Scientist: The target is the FAD assembly factor SdhE from unclassified Gammaproteobacteria: MQESRLRWLCRRGMKELDVVMTRYLDSCYAEADEADKKGFIALLEMPDPDLYSLLLGRKTCSNQNAEKVVRSIRDMARNG

The starting binder is a nanobody, numbered sequentially like the target: EVQLQESGGGLVQAGGSLRLSCAASGSLSEDALRGWYRQAPGKQREVVAVIFRSGRTKYVDSVKGRFTISRDNAKNTVYLQMNSLKPEDTAVYYCNVADLLTDTPDEWGKGTLVTVSS

The predicted pose of the binder on its target:
């Protein structure tokens, strides 16, 4: 239930966001500590333009847990 | 502990509208996701709509453009405005609270029946 709910929430209809959010869920979320899980959930709550701007590095987020997860997602994209 | 109470169900003709309400009593976690699910006779319960604490919403495709989830924080209540109802919308509608952070069981209301006649 919880995994399939989170997966459904990752699908936003914007392919760039769907891919990176689903990749984090599949690769990192189960082993993440509470702070990182809170950060990921905060990203799921954001409107698409805000999330996209964060992931492109065009702005930062005052939520430190979310900002850490953004950096992790960007690092995963560079290091594969 | 959270208790959920739905209201607003009933019988309506196809093309009609209904507004469902779900009042919550008790404390919700900061990561709570509020939503509406439905279960038609002989089918599994399915998600209809959710609303995040932030106000972001998401809908199942079959109701997009017809249903709107909203909330009133002062009343601790979420709503489902259902327009352009079809007979296939006939179901028991349940409100739901999920804790996105933990694997704690969801909180469910008792359900309210919506019947759409053709």
């Amino acid at each position: 239930m919880q995994e399939s709910r989170l997966r459904w929430l990752c699908r936003r209809g914007m392919k760039e966001l769907d891919v990176v959010m689903t990749r984090y869920l599949d690769s990192c979320y189960a082993e993440a500590d509470e702070a990182d899980k809170k950060g990921f959930i905060a990203l799921l709550e954001m409107p698409d333009p805000d999330l996209y701007s964060l992931l492109l590095g065009r702005k930062t987020c005052s939520n430190q847990n979310a900002e850490k997860v953004v950096r992790s997602i960007r690092d995963m994209a560079r290091n594969g | 502990e959270v208790q959920l109470q739905e209201s607003g169900g009933g019988l309506v003709q196809a093309g009609g509208s209904l507004r469902l309400s779900c009042a919550a009593s008790g404390s919700l976690s900061e990561d709570a996701l509020r939503g509406w699910y439905r279960q038609a006779p002989g089918k599994q319960r399915e998600v209809v709509a959710v609303i995040f604490r932030s106000g972001r919403t998401k809908y199942v495709d079959s109701v997009k453009g017809r249903f709107t989830i909203s909330r009133d924080n002062a009343k601790n209540t979420v709503y489902l405005q259902m327009n352009s109802l079809k007979p296939e919308d006939t179901a028991v509608y349940y409100c739901n609270v999920a804790d996105l952070l933990t694997d704690t069981p969801d909180e469910w209301g008792k359900g309210t029946l919506v019947t759409v006649s053709s």

What does the site look like?

Colleague: It is mostly helical. SdhE offers nonpolar side chains at W8, L9, I41 and L44, among charged ones such as R5, K38 and E45, with R11, R12, M46 and P47 in loops. All the structures, and every judgment that binding rises, falls or holds, are computed rather than measured.

Scientist: Take F52L, S54L and R56Y in CDR2. Binder F52 lies against target L9, L44 and E45, S54 hydrogen-bonds to the E45 backbone, and R56 bonds to the L44 backbone beside target R12. True or false: this mutant is predicted to bind less tightly than the start.

Colleague: False; it is predicted to bind more tightly and becomes the working design. L52 keeps target L9 and E45, L54 reaches M46, and Y56 covers R12, E45, M46 and P47. The backbones of binder G55 and Y56 bond to that of E45. Less positive-charge repulsion and more nonpolar contact probably help, though no substitution is isolated.

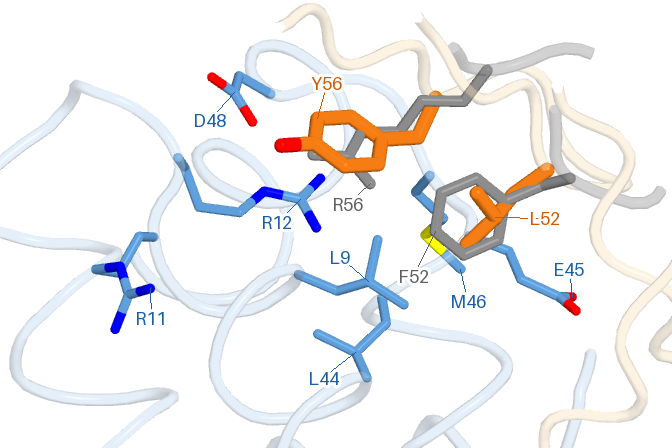
R56Y and F52L, with old side chains gray and new ones orange, near target L9, R12, E45 and M46 in blue. Only one of the repeated predictions is pictured each time, with dashes for its possible hydrogen bonds; only those that persist from model to model count as bonds in the text.

Scientist: Binder L33 in CDR1 touches target L9, R53 in CDR2 forms a salt bridge with E45, and Y56 covers the loop residues. With L33I, R53N and Y56F, would you call the modelled binder stronger or weaker?

Colleague: Much weaker, by prediction. I33 shifts to target R5, N53 bonds to E45 only through its backbone, and F56 loses M46 and P47. Giving up both the salt bridge and loop coverage may account for it.

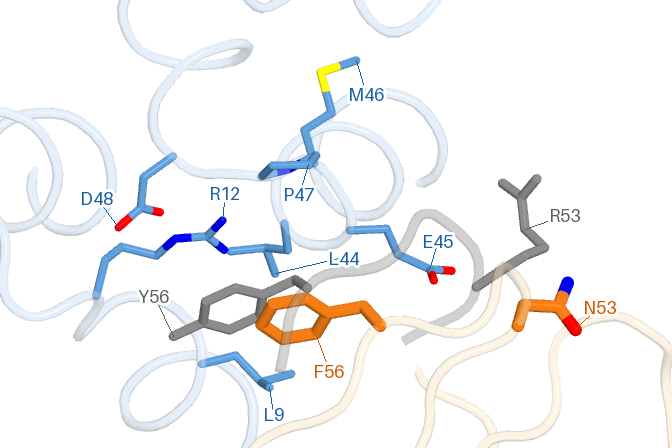
Y56F and R53N near target R12, E45, M46 and P47.

Scientist: Binder D31 in CDR1 rests on target I41, near the like charge of E45, which R53 and Y56 both contact. Weaker or stronger in prediction: the binder with D31F, R53S and Y56R?

Colleague: Neither, so the working design stays. F31 meets target K38, S53 hydrogen-bonds to E45, and R56 bonds to the L9 and L44 backbones. Those bonds and the removal of one repulsion may offset the lost salt bridge and renewed repulsion with target R12.

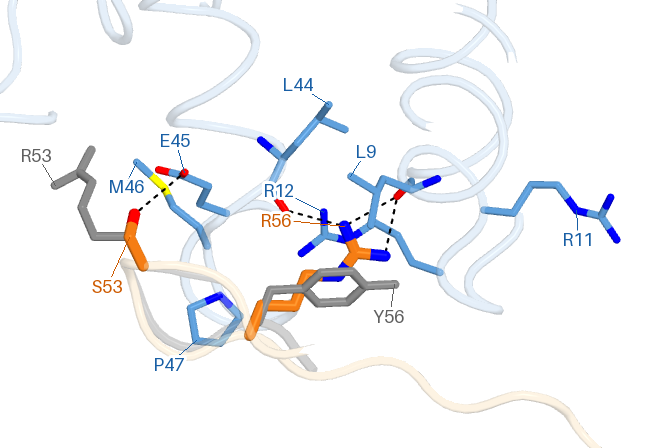
Y56R and R53S near target L9, R12, L44 and E45.

Scientist: Would you expect D31Y and L101K to help engagement? Binder D31 still sits by target I41 and E45, while L101 in CDR3 leans on K38 and I41.

Colleague: Yes, they are predicted to help, and both enter the working design. Y31 has no stable contact, and K101 only grazes target E34 and K38. Elsewhere, binder A32 gains target E45, L52 gains L44 and L100 gains L6, while other contacts disappear. Removing an acid near E45 may contribute, but the contacts give no clear explanation.

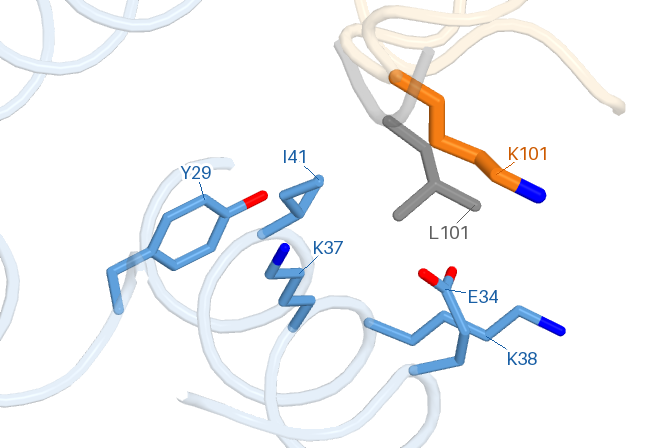
L101K near target E34, K37, K38 and I41.

Scientist: Binder L28 and Y31 in CDR1 lack lasting contacts, and K101 just brushes the target. True or false: the L28I, Y31F, K101L mutant is predicted to bind less tightly than the working design.

Colleague: True, predicted binding weakens, so it is set aside. F31 and L101 both reach target K38 and I41, and I28 stays uninvolved. Binder A32 loses target E45 and L52 loses L44, which might outweigh the gains.

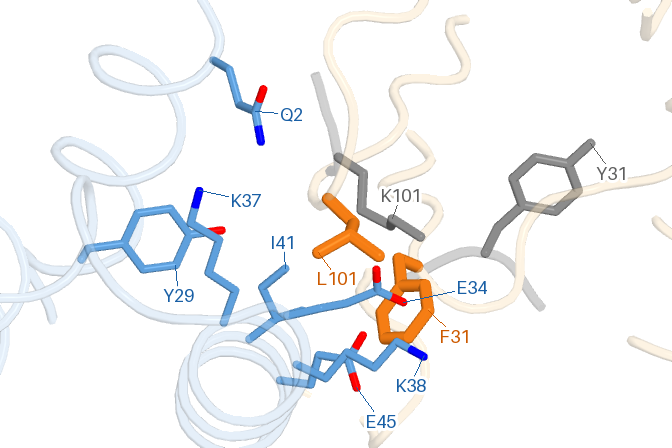
K101L and Y31F near target Q2, K38 and I41.

Scientist: Consider L33F, Y56I and N96D. Binder L33 skims target R5 and L9, N96 in CDR3 skims R5, and Y56 spans R12 and E45 through P47. Would you predict a stronger or weaker binder?

Colleague: Far weaker in the model, with no reliable placement on the target, so new contacts cannot be assigned. Isoleucine may cover the loops less well than a ring, but the other substitutions could matter as much.

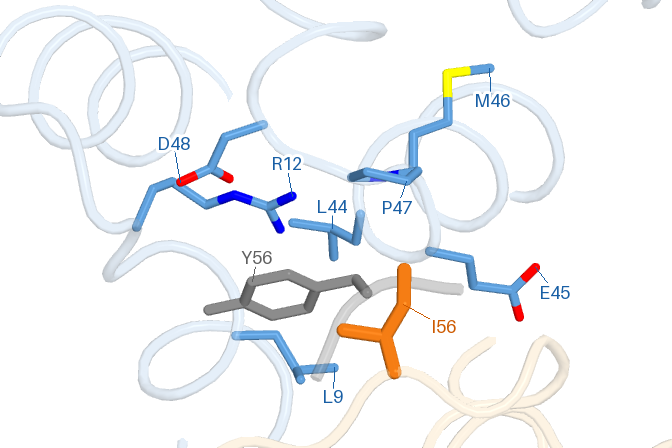
Y56I near target R12, E45, M46 and P47.

Scientist: Binder L54 and Y56 share target E45 and M46, and T102 in CDR3 lightly touches Q2. Weaker or stronger, as computed: L54I, Y56P and T102S?

Colleague: Computed binding is much weaker, and the bound arrangement is uncertain. Proline restricts the backbone and lacks an amide hydrogen, so it could disturb the pairing of CDR2 with target E45.

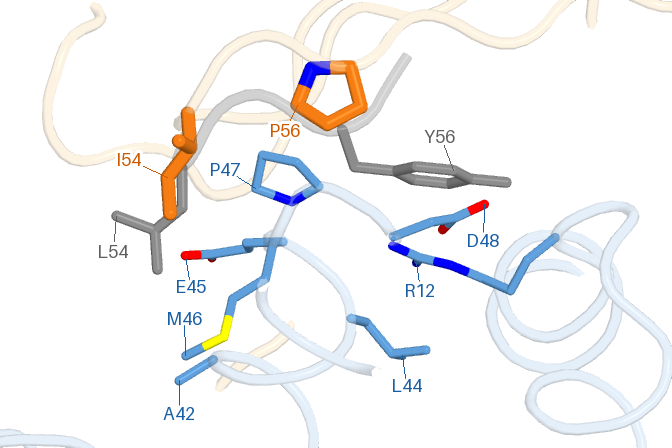
Y56P and L54I near target R12, E45 and M46.

Scientist: Would you expect A32G, L54S and Y56R to help? Binder A32 in CDR1 touches target E45, as do L54 and Y56, which also cover M46.

Colleague: No, they are predicted to hinder engagement. G32 has no lasting contact, S54 hydrogen-bonds to target E45, and R56 again sits near R12. Neither covers target M46, and binder R53 loses its salt bridge. The added hydrogen bonds apparently do not repay those losses.

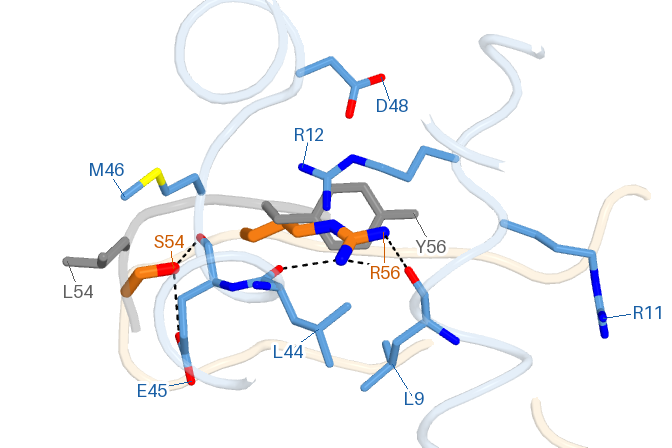
Y56R and L54S near target R12, L44, E45 and M46.

Scientist: Binder K58 in CDR2 lies along target W8 and hydrogen-bonds to the W8 and R11 backbones. Binder L54 covers E45 and M46, and N96 grazes R5. True or false: L54N, K58N and N96Q loosen predicted binding.

Colleague: True, by a wide margin, and the model finds no dependable fit. Asparagine is probably too short to replace the lysine's bonds and less suited than leucine to target M46.

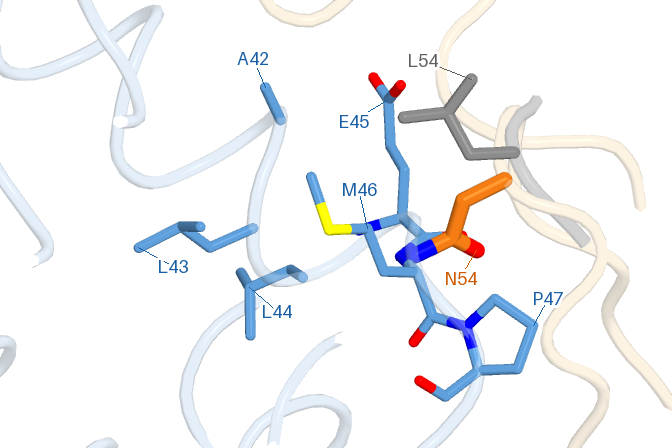
L54N, overlaid on the earlier design's pose, near target L44, E45 and M46.

Scientist: Suppose only L28I and K101L are made. Binder L28 has no steady partner, and K101 skims target E34 and K38. Would you call the modelled result stronger or weaker?

Colleague: Weaker, by prediction. I28 remains uninvolved and L101 settles against target K37, K38 and I41, but binder A32 loses E45 and Y56 loses M46. A local gain may cost fit elsewhere, and this pair falls short even without Y31F.

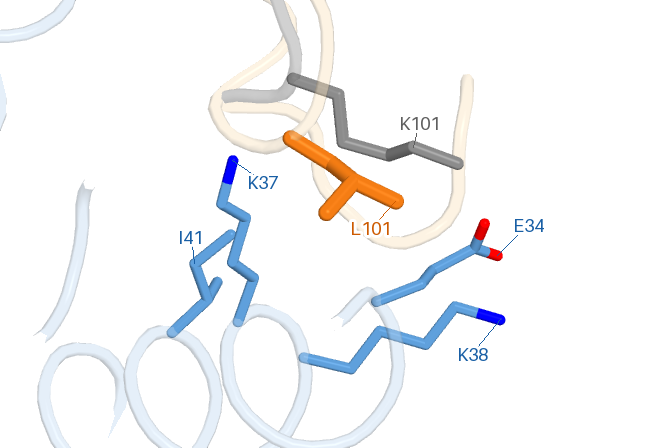
K101L near target E34, K37, K38 and I41.

Scientist: In CDR2, binder V50 and K58 both touch target W8, while Y56 lies over R12, M46 and P47. Weaker or stronger in the model: V50I, Y56V and K58M?

Colleague: Far weaker in prediction, without a trustworthy pose. Methionine cannot donate lysine's side-chain hydrogen bonds, and valine offers less surface than tyrosine, so both are plausible causes.

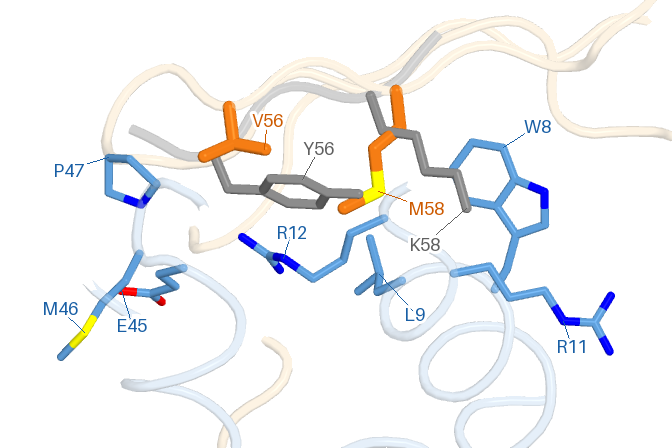
Y56V and K58M near target W8, R11, R12 and M46.

Scientist: Binder L52 contacts target L9, L44 and E45. In CDR3, A98 brushes target R5 and D106 forms a salt bridge with it. Would you expect L52F, A98W and D106G to help?

Colleague: No, they are expected to hinder engagement severely, and no clear placement emerges. Glycine removes the charge partner of target R5, and tryptophan may crowd that spot. F52 fits in the starting design, so it is a less obvious suspect.

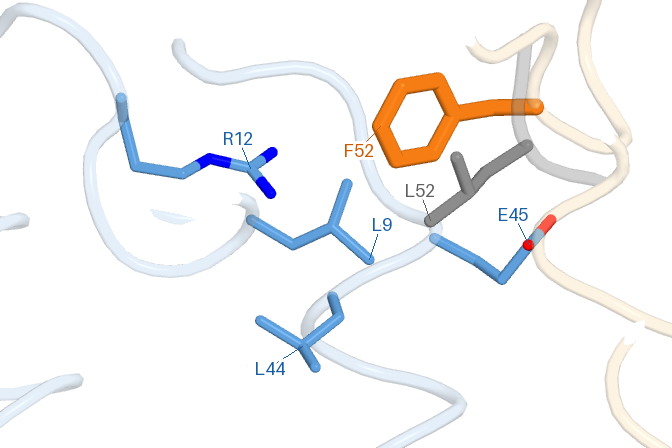
L52F near target L9, R12, L44 and E45.

Scientist: Binder K58 bonds to the backbone at target W8 and R11, and its neighbour Y59 grazes W8. True or false: the K58F, Y59V mutant has weaker predicted binding.

Colleague: True, much weaker, and its position on the target is unresolved. Phenylalanine cannot supply those bonds. Every mutant replacing K58 fares very poorly, suggesting the bonds matter, although each carries other substitutions.

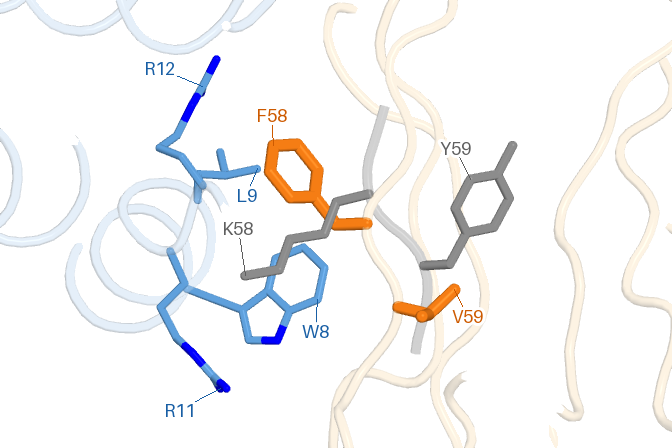
K58F and Y59V near target W8, R11 and R12.

Scientist: Binder A32, R53 and L54 all touch target E45, with R53 supplying the salt bridge. With A32K, R53S and L54Y, would you predict a stronger or weaker binder?

Colleague: The prediction is far weaker, with no convincing bound structure. R53S also appears in the mutant that holds level, so crowding around target E45 by the larger lysine and tyrosine is a reasonable guess.

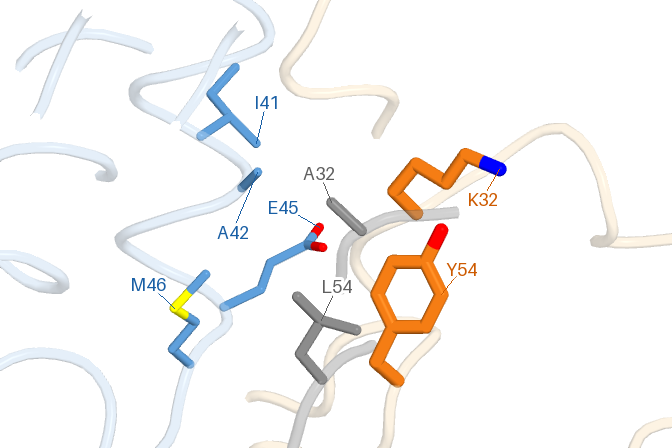
L54Y and A32K near target I41, E45 and M46.

Scientist: Binder L28 still has no stable contact, A32 rests on target E45, and K101 skims E34 and K38. Weaker or stronger, as modelled: L28I, A32S and K101L?

Colleague: Stronger in prediction, and this becomes the working design. I28 stays uninvolved, S32 lightly touches target I41 and E45, and L101 lies against K37, K38 and I41. Binder D99 regains its backbone bond to target Q2, and L100 regains L9. Since L28I and K101L alone do worse, A32S makes the difference in this background. Its slight contacts do not explain why; it may influence how the binder's loops settle.

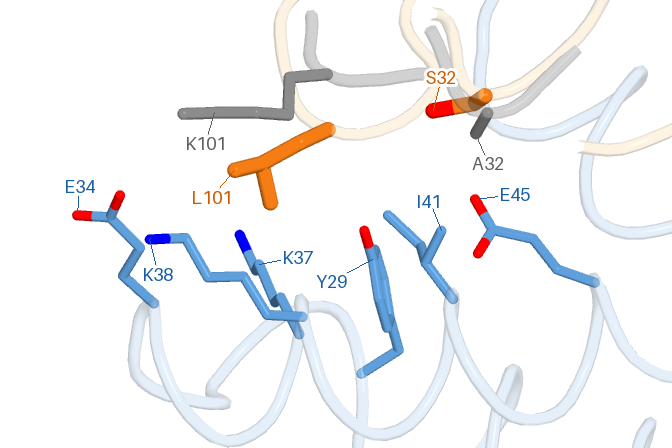
K101L and A32S near target K37, K38, I41 and E45.

Scientist: Would you expect V50Y, R53Y and L100N to help? Binder V50 touches target W8, R53 pairs with E45, and L100 in CDR3 nestles among R5, L6, L9 and I41.

Colleague: No, predicted engagement falls sharply, leaving no reliable pose. Asparagine puts a polar group in a largely nonpolar patch, Y53 cannot form the salt bridge, and Y50 may crowd target W8. Any of these could contribute.

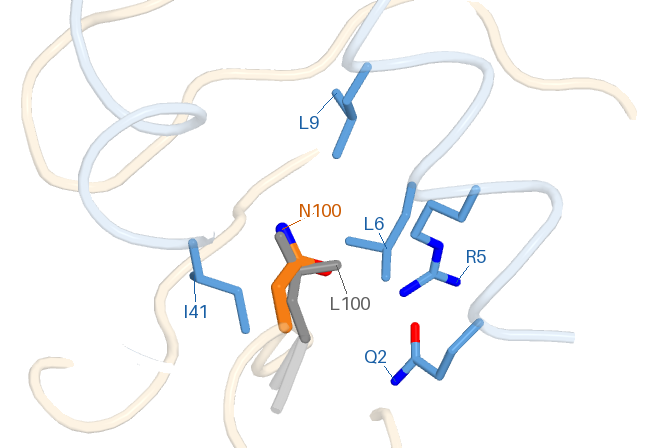
L100N, overlaid on the earlier design's pose, near target R5, L6, L9 and I41.

Scientist: Which design comes out best overall?

Colleague: The one carrying L28I, D31Y, A32S, F52L, S54L and R56Y, with position 101 back at leucine. Its modelled interface is confident, and it is predicted to bind far better than the start: EVQLQESGGGLVQAGGSLRLSCAASGSISEYSLRGWYRQAPGKQREVVAVILRLGYTKYVDSVKGRFTISRDNAKNTVYLQMNSLKPEDTAVYYCNVADLLTDTPDEWGKGTLVTVSS

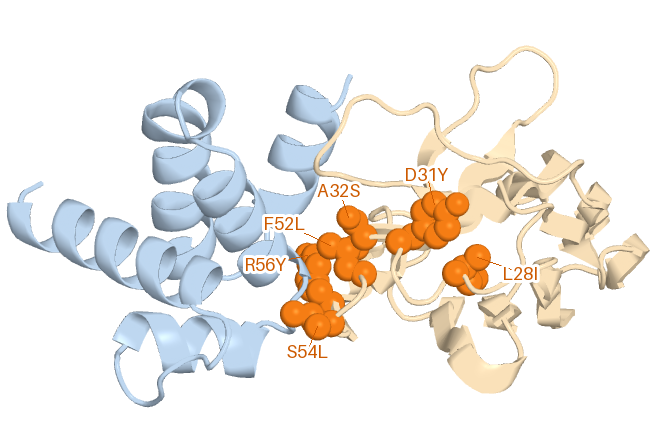
The final complex, with the target pale blue, the binder pale orange and side chains that differ from the start as orange spheres.

Scientist: So what does this target want from a binder?

Colleague: The predictions favor a CDR2 that pairs its backbone with target E45 and surrounds it with leucines at 52 and 54, a salt-bridging arginine at 53, and a tyrosine at 56 reaching target R12, M46 and P47. Around target W8, they favor the binder's valines at framework position 47 and at 50, plus a hydrogen-bonding lysine at 58.

In CDR3, they favor leucines at 100 and 101 against the target's helices, backbone bonds from 99 and 102 to target Q2, and aspartate at 106 opposite target R5. In CDR1, the favored combination has an uncharged residue at 31 and a small serine at 32.

They disfavor combinations that replace binder K58, put aliphatic residues or proline at 56, make 100 polar, strip the charge from 106, or add bulk at both 32 and 54. Because the substitutions come in groups, most of these preferences are firmer for the combination than for any single position.